How do you grip a sheet of oily and aromatic side chains that is bordered by charges and polar loops? That was the problem this site on a CorA family divalent cation transporter, from Pseudomonadota, posed for a 72-residue minibinder. All structures and binding outcomes here were predicted by computer, and none was measured.

Target sequence: MTIIAAYYYNEGKRVREIRLDEHVELNENRSGFCWIALSEPTADELSAIQTTYNLHPLAIDNAMHPLCPPKLEVYNDELYVVAQTAELVGDRISYGKRAIFTGHNHLITVRHGNAGALGKLREQLEA

Starting binder: MSKKSIEEIYLEELAKAYRKAKRKYNDDRIDRVYRTLTSYVRRASRASREDFIEIMEDLAIGPLFALLIALQ

## Trial 1: Y40F

For Y40F, the predicted binding verdict was favorable. The tyrosine, in binder helix 2, had hydrogen-bonded to the backbone of target G103, H104 and H106. Phenylalanine kept contact with target F33 and L107 and settled against H104 through H106 as the binder shifted. Losing the hydroxyl may have allowed a better fit, and this became the running best.

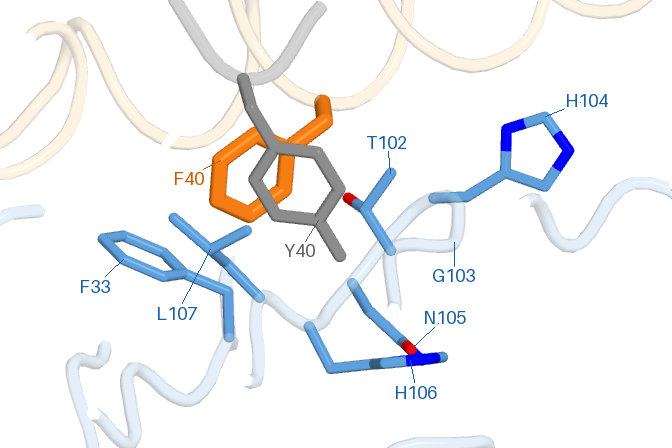
Y40F near target F33, H104 and L107, with the old side chain gray, the new one orange and target residues blue. The close-ups each come from a single predicted structure, whose polar contacts are dashed; the text counts only contacts that most of the models share.

## Trial 2: R43L

Against the running best, R43L lowered predicted affinity. This helix 2 arginine had hydrogen-bonded to the backbone of target N29, R30, G32 and H104. Leucine lay against target F33 and T102 in a shifted pose, apparently a poor trade for those bonds.

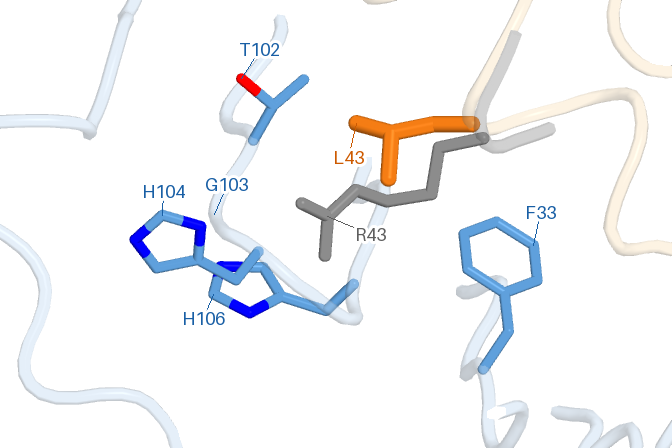
R43L near target F33 and T102, with the old binder laid onto the new pose.

## Trial 3: E13W, R43K, I55L, D58M

What E13W, R43K, I55L and D58M did to modelled binding was reduce it. The tryptophan reached target L121, but lysine kept only some of arginine's backbone bonds and leucine lost target Y9. In helix 3, methionine gave up hydrogen bonds to target W35 and T109 and salt bridges to R98 and R111. Any of these losses could have mattered.

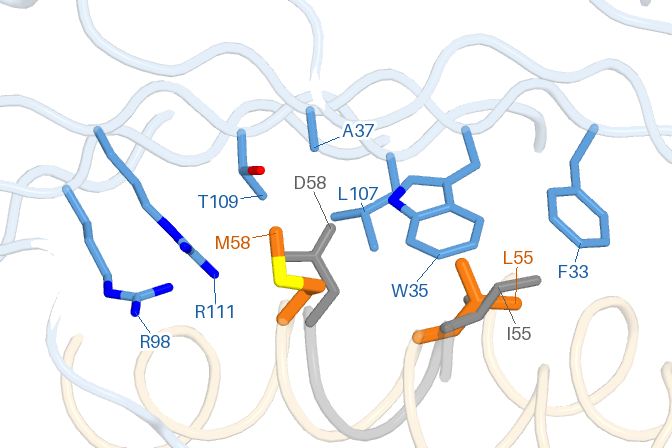
D58M and I55L near target F33, W35, T109 and R111.

## Trial 4: P63E

P63E gave a binder expected to be on par with the running best. The helix 4 proline had rested on target L118, while glutamate found no steady partner. Elsewhere, binder R46 gained a salt bridge to target E11. The proline's contact seemed dispensable.

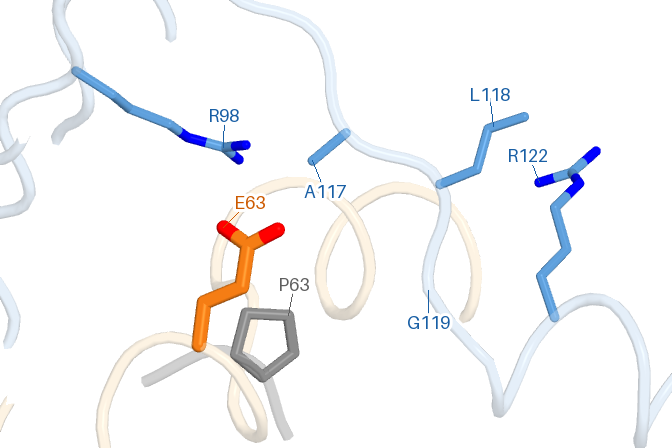
P63E near target R98 and L118.

## Trial 5: L37Q

The computed consequence of L37Q was weakened binding. Both side chains reached from helix 2 to target L79, but glutamine put a polar amide against a hydrocarbon, probably a worse match. Binder D58 and L71 also lost contacts.

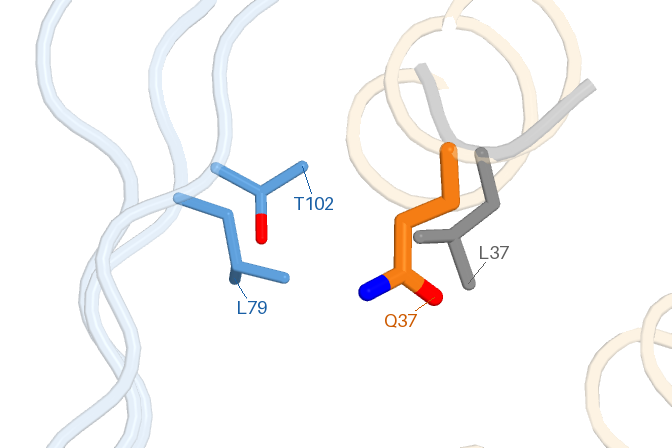
L37Q near target L79 and T102.

## Trial 6: R46K

Looking at R46K, the predicted verdict was neutral. The arginine, at the end of helix 2, had only grazed target E11, G12 and S31, and lysine grazed G12. With the charge preserved, little seemed at stake. The running best kept arginine.

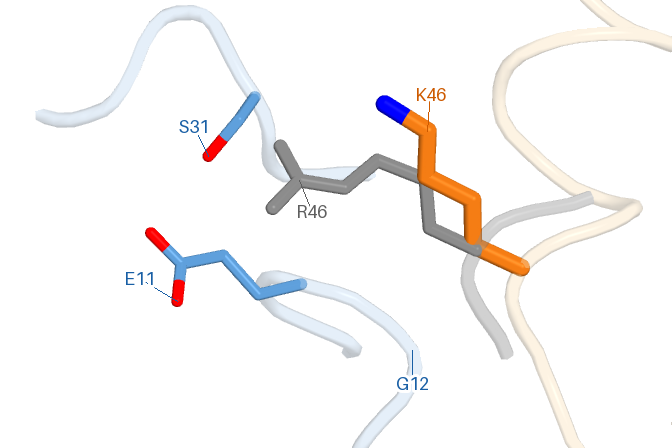
R46K near target E11, G12 and S31.

## Trial 7: S39Q, R43Y, R46N, A47S

Together, S39Q, R43Y, R46N and A47S lowered computed affinity. Glutamine lost serine's hydrogen bond to target H104, and tyrosine leaned on target S31, G32 and F33 without arginine's backbone bonds. Contacts at the other two positions changed little, making the missing hydrogen bonds a plausible cause.

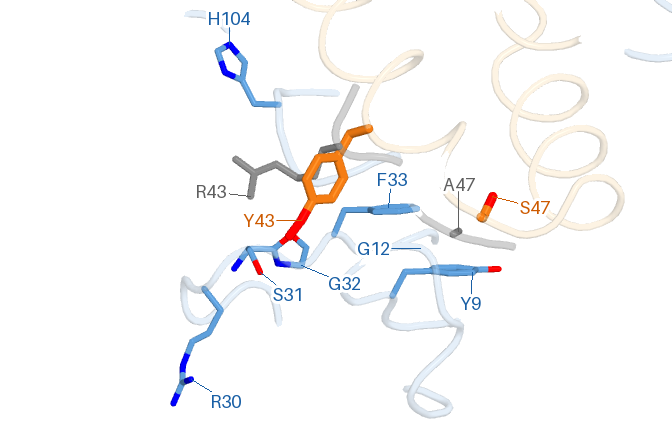
R43Y and A47S near target Y9, S31, G32 and F33.

## Trial 8: R43L, E57D, A60G

The effect of R43L, E57D and A60G was to reduce predicted binding. Leucine again traded backbone bonds for contact with target F33 and T102, and the binder again shifted. The other two positions only skimmed the target before and after. Given trial 2, R43L may have been enough to explain the loss.

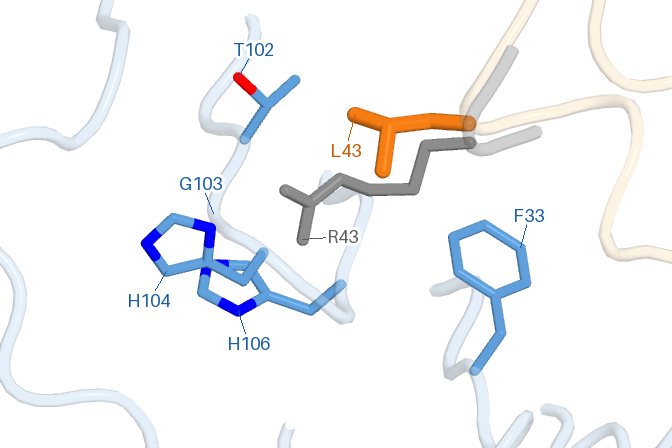
R43L near target F33, T102 and H104, with the old binder laid onto the new pose.

## Trial 9: F40M, R43K, A47G, L67A

With F40M, R43K, A47G and L67A, the binder was predicted to be poorer than the running best. Methionine kept target F33 and L107 but lost H104 through H106, and lysine made fewer backbone bonds. Glycine let go of target Y9, while alanine lost leucine's faint contacts. The blame could not be divided.

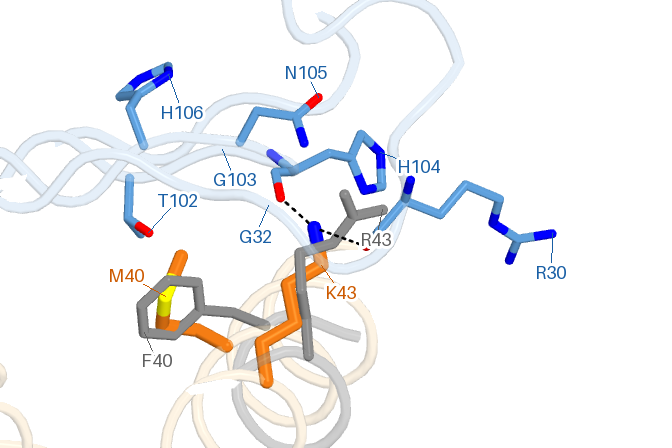
R43K and F40M near target R30, G32, H104 and H106.

## Trial 10: D51N, D58E, P63L, L64D

The consequence of D51N, D58E, P63L and L64D was greatly weakened predicted binding. No reliable bound arrangement emerged, leaving only the old contacts as clues. Binder D51 had paired with target R14, and binder D58 with target R98 and R111. L64D put a charge where leucine had met target V81 and I100, plausibly a costly mismatch.

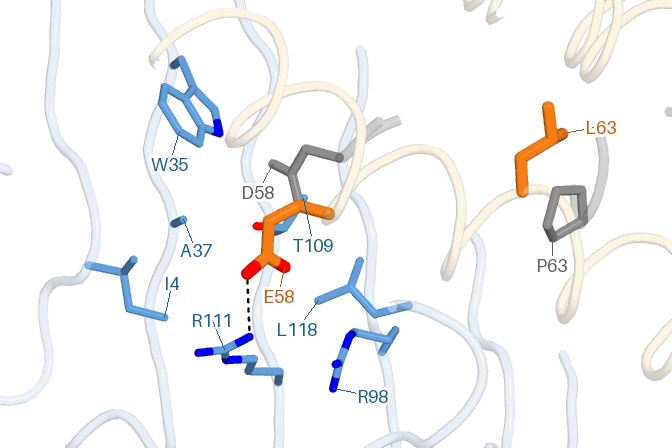
D58E and P63L near target W35, R98, R111 and L118.

## Trial 11: E8R, R35N, L64I

For E8R, R35N and L64I, the modelled verdict was favorable. Binder position 8 still had no steady contact, and position 35 still brushed target H104. In helix 4, isoleucine met target L79 where leucine had met V81 and I100. These contacts did not clearly explain the gain, but all three replacements were carried forward.

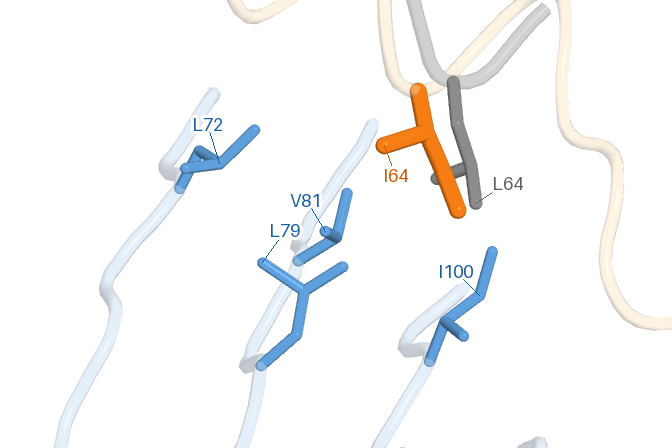
L64I near target L79, V81 and I100.

## Trial 12: F40W, A47P, E54D, P63E

With that design as the baseline, F40W, A47P, E54D and P63E raised predicted affinity. Tryptophan covered target F33, H106 and L107, and proline kept alanine's contact with target Y9. Aspartate stayed against target W35 and added a salt bridge to R122, while glutamate gave up target L118.

The larger ring or the new charge pair may have helped, though neither was tested alone. All four replacements joined the running best, in which binder R43 bonded only to the backbone of target H104.

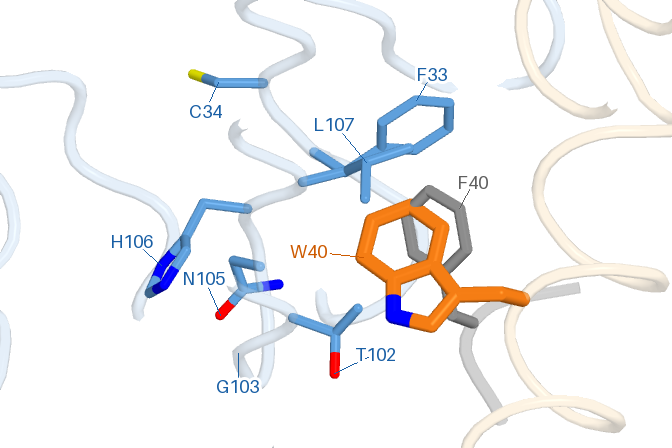
F40W near target F33, H106 and L107.

## Trial 13: R43Y, I64L, L67I

What R43Y, I64L and L67I did to computed binding was reduce it sharply. Tyrosine exchanged the bond to target H104 for contact with F33. Binder position 64 touched target V81 and I100 either way, while position 67 moved from target P70 and K71 to A83. The lost bond and altered helix 4 packing were both suspects.

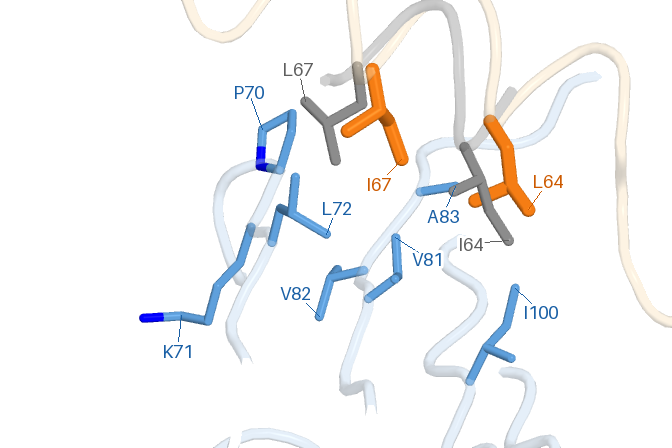
L67I and I64L near target P70, K71, V81 and A83.

## Trial 14: Y10W, V33M, I55K

Y10W, V33M and I55K gave a binder expected to be far poorer, with no dependable placement on the target. Binder I55 had nestled among target Y9, F33 and W35, where burying a charge would probably be expensive. Binder V33 had touched target L72 and L79, and Y10 had grazed target L121, so those replacements could also have contributed.

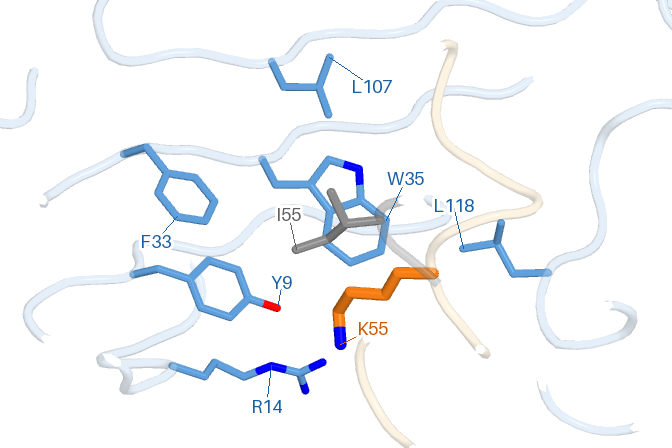
I55K near target Y9, F33 and W35, with the variant laid onto the earlier design's pose.

## Trial 15: R46K, D51N, D54E, E57M

The predicted consequence of R46K, D51N, D54E and E57M was much weaker binding. Lysine lost target E11, and asparagine reduced a salt bridge with target R14 to a hydrogen bond. Methionine lost hydrogen bonds to the backbone of target G119 and L121. The new glutamate bridged target R14 and R122, apparently too little to offset removing two acids from helix 3.

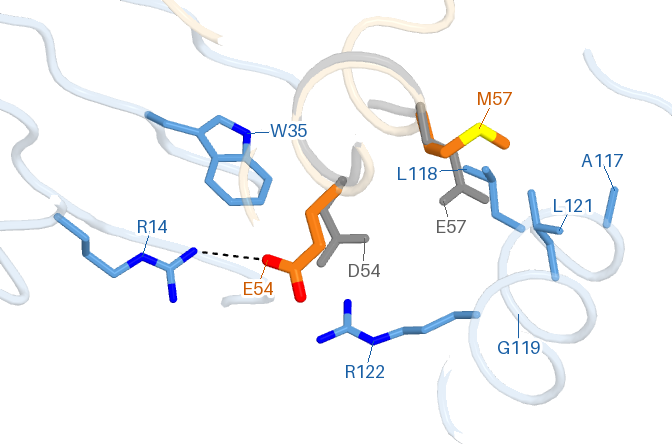
E57M and D54E near target R14, G119, L121 and R122.

## Trial 16: E57F, D58Q, L71E

Looking at E57F, D58Q and L71E, the computed verdict was strongly unfavorable. Phenylalanine lost the bonds to target G119 and L121. Glutamine lost the salt bridge to target R111 and hydrogen bonds to W35 and T109. Binder position 71 had only faint contacts to lose, so suspicion again fell on the missing helix 3 acids.

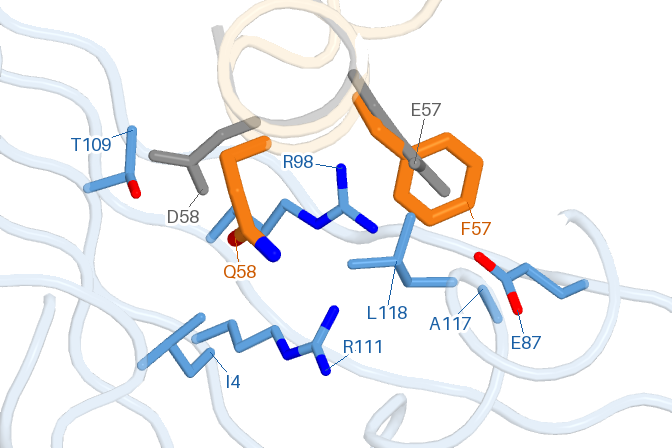
D58Q and E57F near target R98, T109, R111 and L118.

## Trial 17: R43S, P47D, E57H, L59F

Relative to the running best, R43S, P47D, E57H and L59F lowered predicted affinity greatly. Serine lost the bond to target H104, and histidine those to target G119 and L121. Aspartate left target Y9 for G12 and F33. Phenylalanine spread beyond target L107 onto L79, I100 and T102, but the wider contact did not rescue the combination.

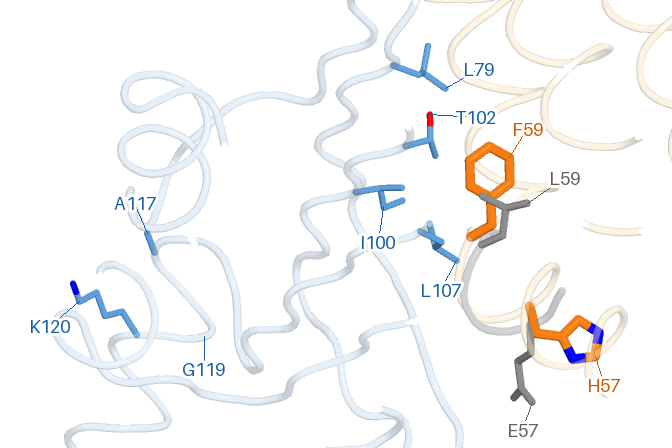
E57H and L59F near target L79, I100, L107 and G119.

## What the target wants

The overall best design came from trial 12 and was predicted to bind far better than the start, with a confidently modelled interface. It carried E8R, R35N, Y40W (by way of phenylalanine), A47P, E54D, P63E and L64I.

Final binder: MSKKSIERIYLEELAKAYRKAKRKYNDDRIDRVYNTLTSWVRRASRPSREDFIDIMEDLAIGEIFALLIALQ

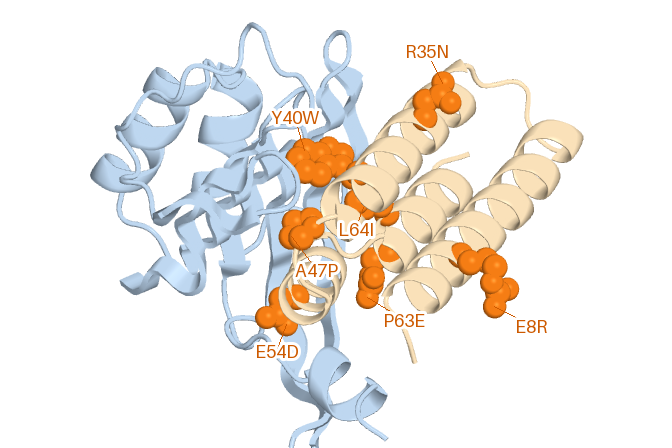
The final complex, with the target pale blue, the binder pale orange and side chains that differ from the start as orange spheres.

The predictions favored a nonpolar center. That meant phenylalanine or tryptophan at binder position 40 against target F33 and L107, leucine over glutamine at 37, isoleucine at 55 among the target's aromatics, and aliphatic side chains at 33 and 64.

Around that center, they favored specific polar partners. Binder R43 bonded to target loop backbone, and every variant replacing it fared worse. Binder D51, D54 and D58 paired with target R14, R122 and R111 respectively, while binder E57 bonded to target backbone. The evidence for these acids, and for positions 33, 55 and 64, came only from combined replacements.

Binder positions 46 and 63 tolerated the single replacements tried. What the predictions advised against was putting charge or polarity into the oily center, stripping acids from helix 3, and trading the backbone bonds of R43 or E57 for nonpolar contact.